Side-chain preferences of a minibinder against a RimJ/RimL family N-acetyltransferase

The surface that the binder covers on this RimJ/RimL family protein N-acetyltransferase from Rhodobacterales is largely helical. A stretch rich in tryptophan, leucine and alanine runs through its middle, bordered by charged side chains and loops. The binder is a 74-residue miniprotein with three helices. All structures and outcomes described here are computed from models of the interface, and none is measured.

Target sequence: MPDAPTLTTDRLTLRAQRVEDFEPFAAMMATDRAVHMGGPFTRKQAWLWFAADSGSWSLTNSGGWTVERRADGAILGQVGCNKPDFFPEFELGWMLYDEHEGQGYAAEAASAARDWAFGPRGLRTLVSYVSPENAPSVRLAERLGATRDEAAARPDPEDLVFRHPHPGGSA

Starting binder sequence: MSNLTDEEIKKFLAPHLGYKEQKELDMQYAALALYRKLKKQKINLSPKQQEEFSEAFEDYLEFVEENAEKILKN

Here is the predicted structure of the unmutated complex.
């Protein structure tokens, strides 16, 4: 069972993944929207990713959340706080499904996950690794107040590193 | 090789892998951690869920065997 804490915002619940979340997740992973993650992905690859997001909670006390709209229960996408061994720092990541873009949900969800990461989780640093070709994610990182860190180590040398400001001061 | 733990296999392979392969190995490790947790807690998986895990891990075993053989030969 996933150990993801439940987080709430004005419009959203970030909750542990449920098996019912997999079908819309797999549908999105099979599209060109997943290209910046290394996709599109087969159903088998999507399940690996989905299961890994849940399993990470047991390994690093961090992982994936399903983003649910409170008003109607719609599943809007995923956010995650990730630390695979080869990553230099904890990463904040996001992926909202097509039909929910333009509503500010990604920023709202990512902000809640970031507040958890710096607050209850106690992280000292948090970054987002973003392909420079992923313009929507670059804009979101900037909207969240993250700034480029050109010197930071990164798992993919082609990615940008966006450093999230720690609430106790500058990043 | 067949007697190594998943953690030992990961540590053996990881230094010899590129970014994409390390990411996949880490995901496989995390997904396996979930599977084992569910089995230990005796949480019932539907036949479909069991198939999803089995199919996802099919390539993991091949990946490990192929890469371990290359590393040991070189």
């Amino acid at each position: 069972m996933p150990d993801a804490p439940t987080l709430t915002t004005d419009r959203l619940t970030l909750r542990a993944q449920r098996v019912e979340d997999f079908e819309p997740f797999a549908a999105m992973m099979a599209t060109d929207r997943a290209v910046h993650m290394g996709g599109p992905f087969t159903r088998k690859q999507a399940w690996l990713w989905f299961a890994a997001d849940s399993g990470s909670w047991s390994l690093t006390n961090s992982g994936g959340w399903t983003v649910e709209r409170r008003a109607d229960g719609a599943i809007l996408g995923q956010v995650g706080c990730n630390k695979p061994d080869f990553f230099p720092e904890f990463e904040l990541g996001w992926m909202l499904y097509d039909e929910h873009e333009g509503q500010g949900y990604a920023a709202e969800a990512a902000s809640a996950a970031r507040d958890w990461a710096f607050g209850p989780r106690g992280l000292r640093t948090l970054v987002s690794y973003v392909s420079p070709e992923n313009a929507p994610s670059v804009r979101l990182a900037e909207r969240l107040g993250a700034t480029r860190d050109e010197a930071a180590a990164r798992p993919d040398p082609e990615d940008l590193v966006f450093r999230h400001p720690h609430p106790g001061g500058s990043a | 090789m067949s007697n190594l733990t998943d953690e030992e296999i990961k540590k053996f392979l990881a230094p010899h892998l590129g970014y994409k392969e390390q990411k996949e190995l880490d995901m496989q490790y995390a997904a396996l951690a979930l599977y084992r947790k569910l089995k230990k807690q005796k949480i019932n998986l539907s036949p479909k869920q069991q198939e999803e895990f089995s199919e996802a891990f099919e390539d993991y075993l091949e990946f490990v065997e192929e890469n371990a053989e290359k590393i040991l030969k070189n």

At the outset, the binder's second helix runs from target Phe86 across Leu48, Ala51 and Ala52 to Leu59. Its third helix faces target Val19, Arg43, Lys44 and Trp47, and its first contributes a salt bridge from Lys10 to target Asp85. Each round edits the parent sequence, meaning the best design so far, and is judged against it. Edited residues always belong to the binder.

The first round puts arginine in place of Lys23 and tyrosine in place of Phe53, a pair predicted to be deleterious. In the parent, Lys23 lies against target Trp49 and Phe86, and Phe53 against target Trp47. Both edits look conservative, yet the variant has no reliable binding pose, so its contacts cannot explain the result. Neither edit is kept.

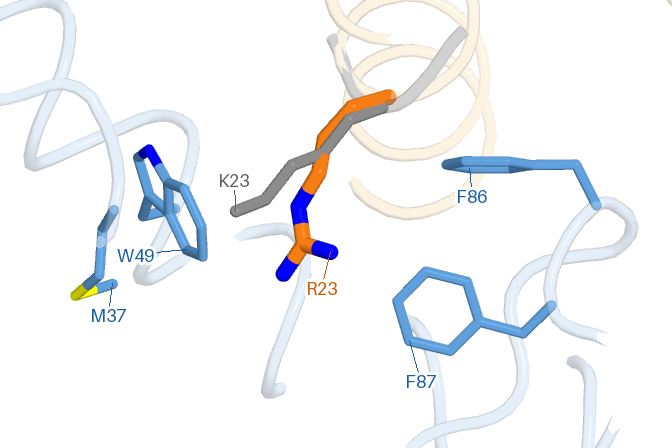
Arginine in place of Lys23 near target Trp49 and Phe86, with the old side chain gray, the new one orange and target residues blue. Only one of the repeated predictions is pictured each time, with dashes for its possible hydrogen bonds; the text counts only contacts that most of the models share.

Threonine in place of Gln49, on the third helix, is predicted to be beneficial. The glutamine touches target Val19, whereas the threonine rests on target Trp47. A short, branched side chain with a methyl group may suit the indole ring better than a long polar amide does. Thr49 enters the parent sequence.

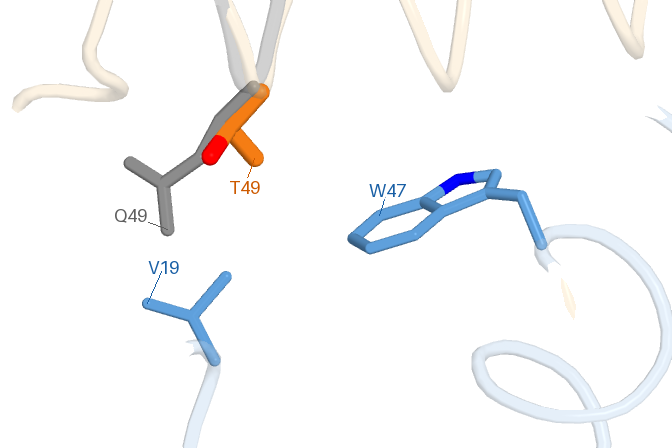
Threonine in place of Gln49, with target Val19 and Trp47.

Serine in place of Ala31, together with leucine in place of Lys37, is predicted to be strongly deleterious. Ala31 sits against target Ala51, while Lys37 only grazes target Pro2, Asp3 and Ser58. The variant cannot be placed on the target with confidence. A hydroxyl in a close nonpolar contact, or the loss of a positive charge near Asp3, could be responsible, and both edits are dropped.

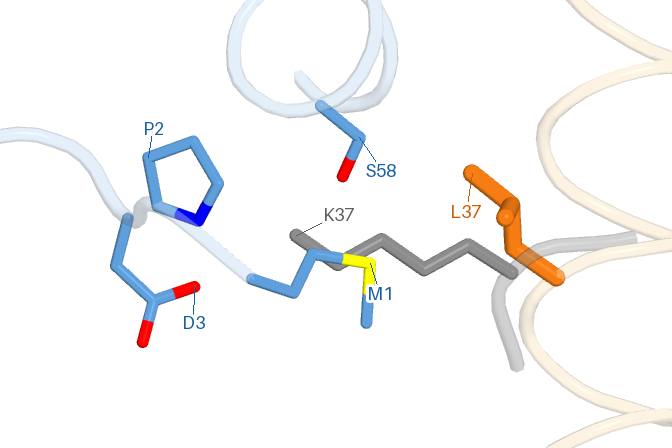
Leucine in place of Lys37, with target Pro2, Asp3 and Ser58.

The next round places tryptophan at Met27 and phenylalanine at Ala33, and the predicted effect is strongly deleterious. Met27 fits among target Leu48, Trp49 and Ala52, and Ala33 meets target Leu59. No dependable pose emerges. One or both rings may be too bulky for these already occupied sites, and the parent stands.

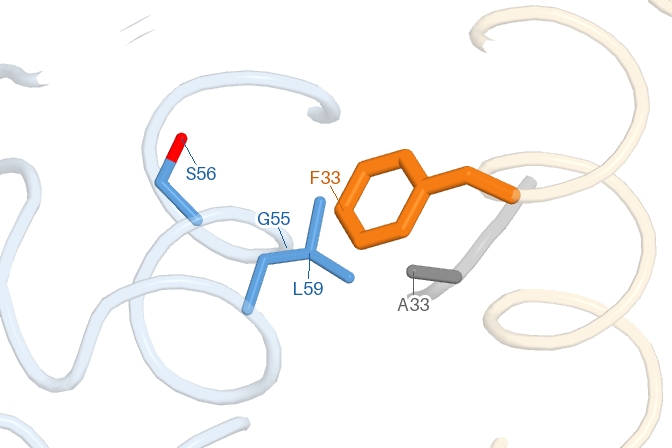
Phenylalanine in place of Ala33, laid onto the parent's pose, with target Gly55, Ser56 and Leu59.

With tyrosine in place of Lys48 and leucine in place of Thr49, the prediction is strongly deleterious. Lys48 forms a salt bridge with target Glu23, though it also lies near the like-charged target Arg43, and Thr49 contacts target Trp47. The edits remove that bridge and enlarge the threonine's neighbor-facing side chain, but the pose is too uncertain to show which matters. They are discarded.

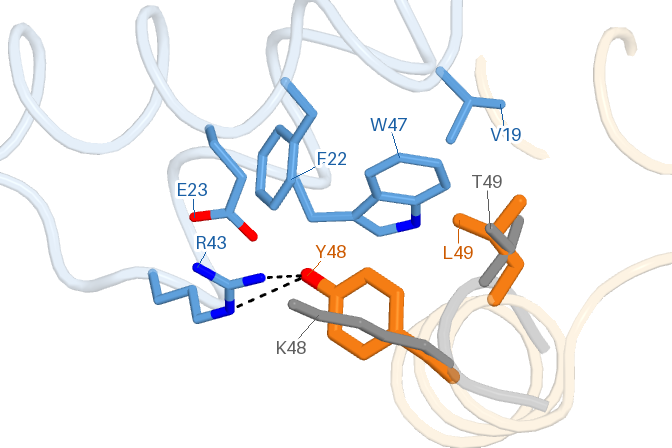
Tyrosine and leucine in place of Lys48 and Thr49, with target Glu23, Arg43 and Trp47.

Glutamate in place of Lys20, combined with tryptophan in place of Leu34, is predicted to be beneficial. Position 20 has no stable contact with the target in either form. Leu34 reaches only target Ala51 and Ser54, while the tryptophan keeps both and adds Val19, Trp47, Phe50 and Gly55. Elsewhere, binder Thr49 gains target Val19, Glu52 gains a backbone hydrogen bond with target Trp47, and Glu55 loses its packing against target Lys44. Filling a broad, mostly nonpolar hollow is the likeliest explanation, although the tryptophan is not tested alone. Both edits are carried forward.

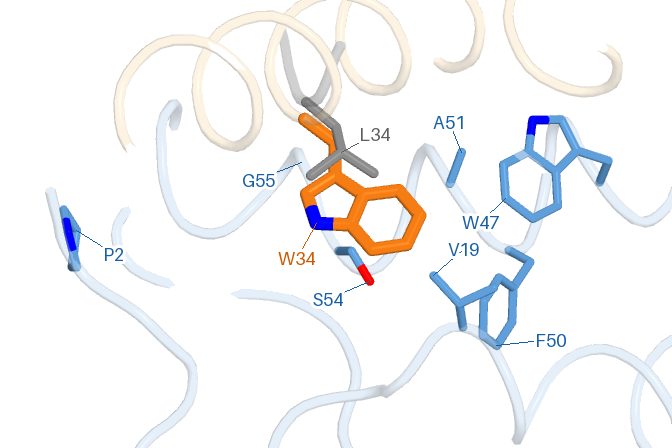
Tryptophan in place of Leu34, with target Val19, Trp47, Phe50, Ala51, Ser54 and Gly55.

Arginine in place of Glu52 is predicted to be neutral. The glutamate pairs with target Arg43 and both packs and hydrogen bonds with target Trp47. The arginine stays on Trp47, reaches target Phe22 and pairs with target Glu23, but it loses the hydrogen bond and brings a positive charge near Arg43. Gains and losses appear to cancel, and the parent retains Glu52.

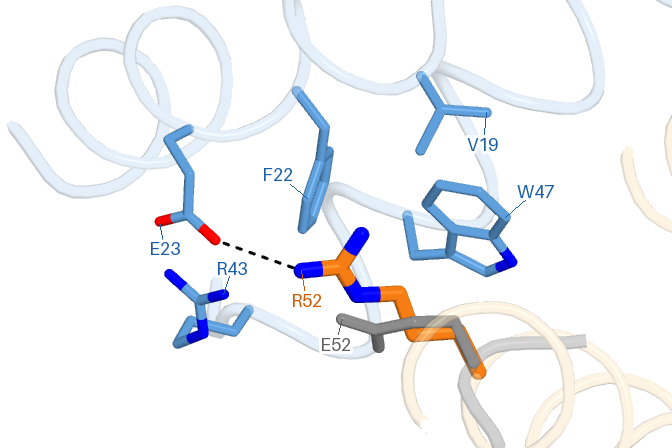
Arginine in place of Glu52, with target Phe22, Glu23, Arg43 and Trp47.

For aspartate in place of Phe53, the predicted effect is strongly deleterious. The aspartate still touches target Trp47 and even hydrogen bonds to it, and binder Leu45 and Asp26 make new contacts. However, Met27 loses target Ala52, Thr49 loses target Val19, and Glu52 loses its hydrogen bond. This single edit suggests that a small charged group is a poor substitute for a nonpolar ring beside Trp47. Phe53 stays.

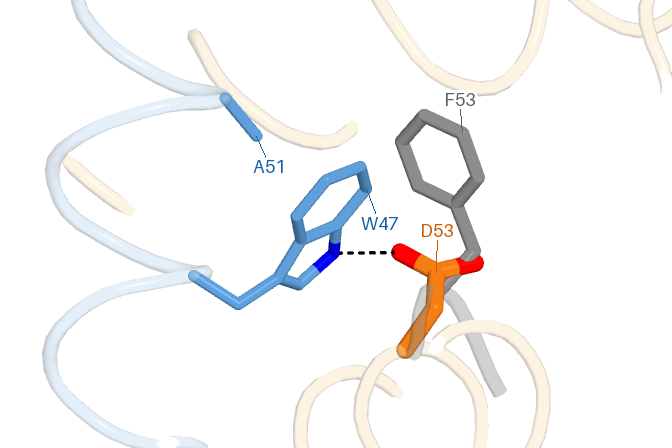
Aspartate in place of Phe53, with target Trp47 and Ala51.

Glutamine in place of Phe53 and arginine in place of Glu55 are together predicted to be strongly deleterious. Gln53 remains against target Trp47, and position 55 only brushes target Lys44 before and after. Binder Lys48 and Glu52 gain packing on target Arg43, while the Thr49 contact with target Val19 and the Glu52 hydrogen bond disappear. A polar group at position 53 may again be costly, as may a positive charge near Lys44. The pair is set aside.

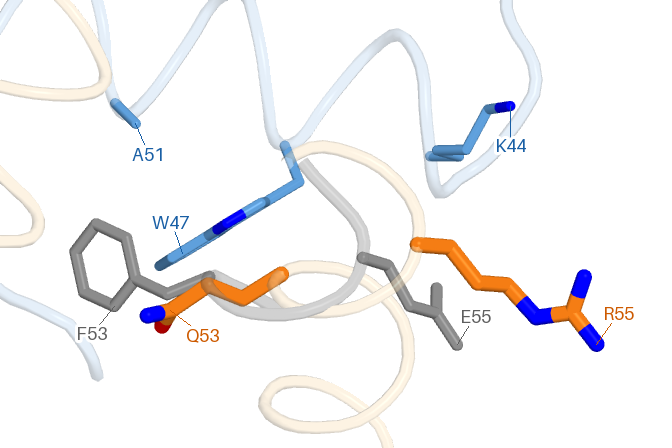
Glutamine and arginine in place of Phe53 and Glu55, with target Lys44, Trp47 and Ala51.

Isoleucine in place of Gln22, with glutamate in place of Lys23, gives a strongly deleterious prediction. Both original residues lie against target Phe86, and the variant has no trustworthy pose. Either edit could disturb the fit to this loop, and the parent is unchanged.

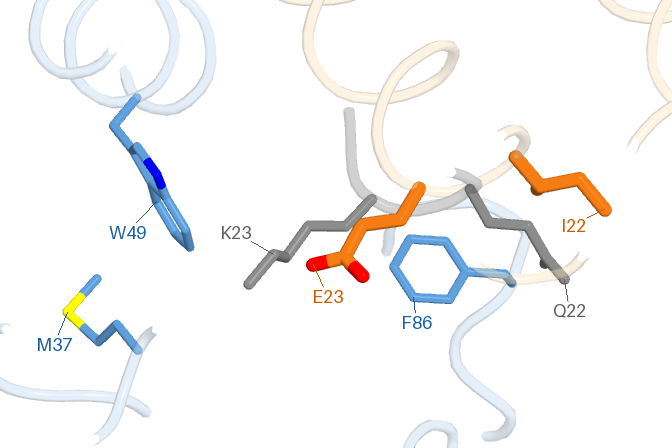
Isoleucine and glutamate in place of Gln22 and Lys23, with target Met37, Trp49 and Phe86.

Lysine in place of Arg36 and valine in place of Ala56 are predicted to be beneficial as a pair. Neither residue at position 36 holds a contact with the target. Ala56 scarcely reaches target Trp47, whereas the valine packs against target Leu48, and binder Tyr19 loses target Asp156. The valine's two extra methyl groups plausibly close a small nonpolar gap, though a contribution from Lys36 cannot be excluded. Both join the parent sequence.

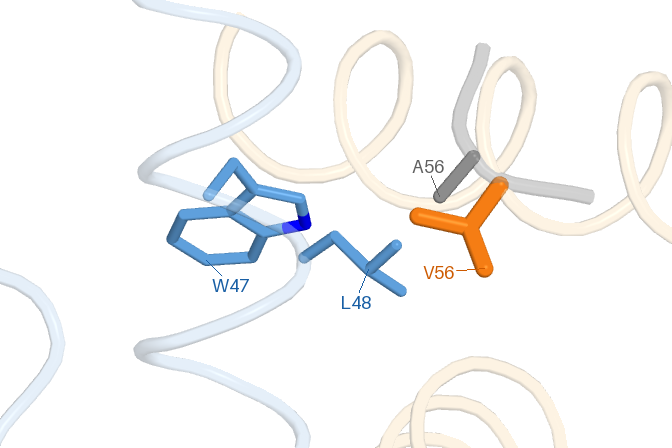
Valine in place of Ala56, with target Trp47 and Leu48.

Proline in place of Val56 is predicted to be strongly deleterious. Packing against target Leu48 dwindles to a light touch on Leu48 and Trp47, although binder Tyr19 regains target Asp156. Proline also lacks the amide hydrogen that a helix needs, so it may distort the third helix. The valine remains.

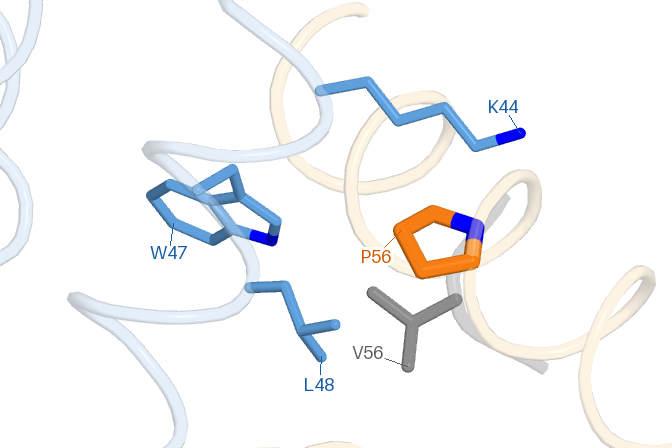
Proline in place of Val56, with target Lys44, Trp47 and Leu48.

A neutral outcome is predicted for serine in place of Asp26 with valine in place of Ile71. Asp26 contacts target Pro84 and Phe86 and hydrogen bonds to the backbone of target Asp85, whose negative charge it shares. Serine keeps only Phe86, position 71 stays off the interface, and binder Glu52 loses its hydrogen bond. Relief of charge repulsion may offset the lost contacts. Neither edit is adopted.

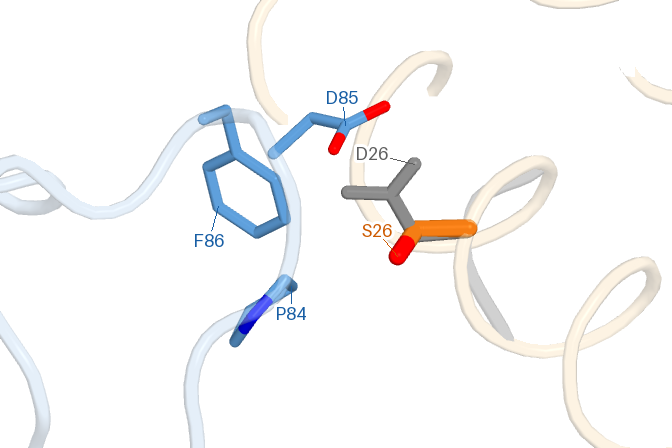
Serine in place of Asp26, with target Pro84, Asp85 and Phe86.

Arginine in place of Glu52, now tested in a parent carrying Lys36 and Val56, is again predicted to be neutral. As before, the salt bridge moves from target Arg43 to Glu23, and contact with target Phe22 is added while the hydrogen bond is lost. With both charges available nearby, the site seems to accept either partner. The glutamate is kept.

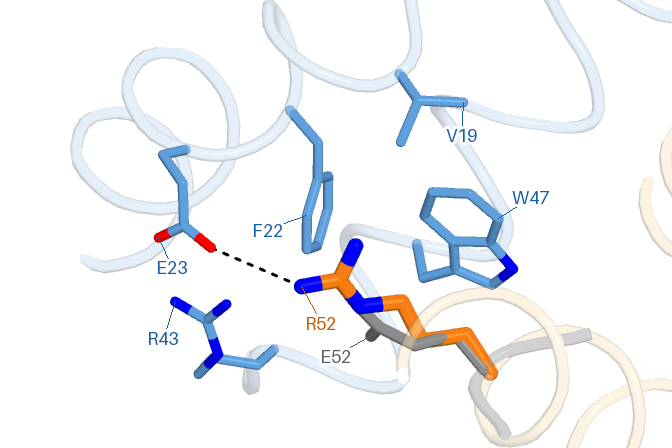
Arginine in place of Glu52, with target Phe22, Glu23, Arg43 and Trp47.

Valine in place of Lys23, alongside tyrosine in place of Phe53, is predicted to be strongly deleterious. The new residues keep their respective partners, target Phe86 and Trp47. Binder Glu52 loses its hydrogen bond, while Tyr19, Lys48 and Glu55 each gain a contact, so the contacts offer little explanation. Because Tyr53 appears only with an edit at position 23, their effects cannot be separated. Both are rejected.

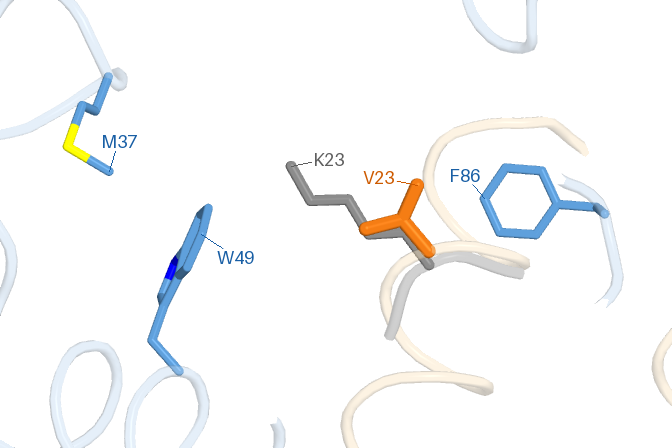
Valine in place of Lys23, with target Met37, Trp49 and Phe86.

Proline in place of Glu55 with glutamate in place of Asp59 yields a strongly deleterious prediction. Both new residues pack against target Lys44, and Glu59 preserves the salt bridge that Asp59 makes to it. Binder Tyr19 and Phe53 also gain contacts. These gains do not account for the outcome, which may instead reflect proline straining the third helix. The parent is retained.

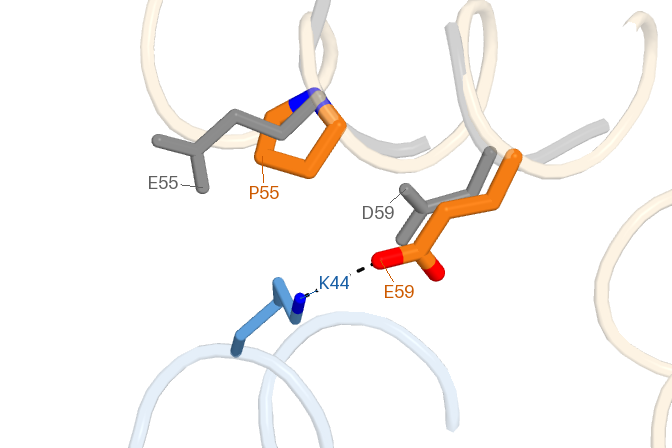
Proline and glutamate in place of Glu55 and Asp59, with target Lys44.

The best design overall therefore carries Glu20, Trp34, Lys36, Thr49 and Val56. It is predicted to be far better than the starting binder, and its interface is modelled with confidence.

Final binder sequence: MSNLTDEEIKKFLAPHLGYEEQKELDMQYAALAWYKKLKKQKINLSPKTQEEFSEVFEDYLEFVEENAEKILKN

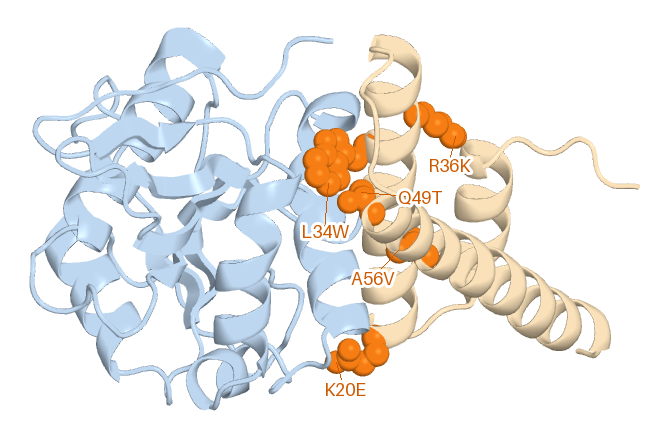
The final complex, with the target pale blue, the binder pale orange and side chains that differ from the start as orange spheres.

The predictions favor a binder that covers target Trp47, Leu48 and Ala51 with nonpolar side chains of well-matched size. That means tryptophan at binder position 34, compact threonine at 49, phenylalanine at 53 and valine at 56. Along the second helix, they favor keeping Met27 and the alanines at 31 and 33 against the target helix, and Lys23 against target Phe86, although these positions are tested only in paired edits.

Around this core, the favored design pairs binder Lys10, Lys37, Lys48 and Asp59 with target Asp85, Asp3, Glu23 and Lys44, respectively. Position 52 tolerates glutamate or arginine, and position 26 aspartate or serine. The predictions argue against polar replacements for Phe53 and proline within the third helix, and more tentatively against added bulk at positions 27, 33 and 49.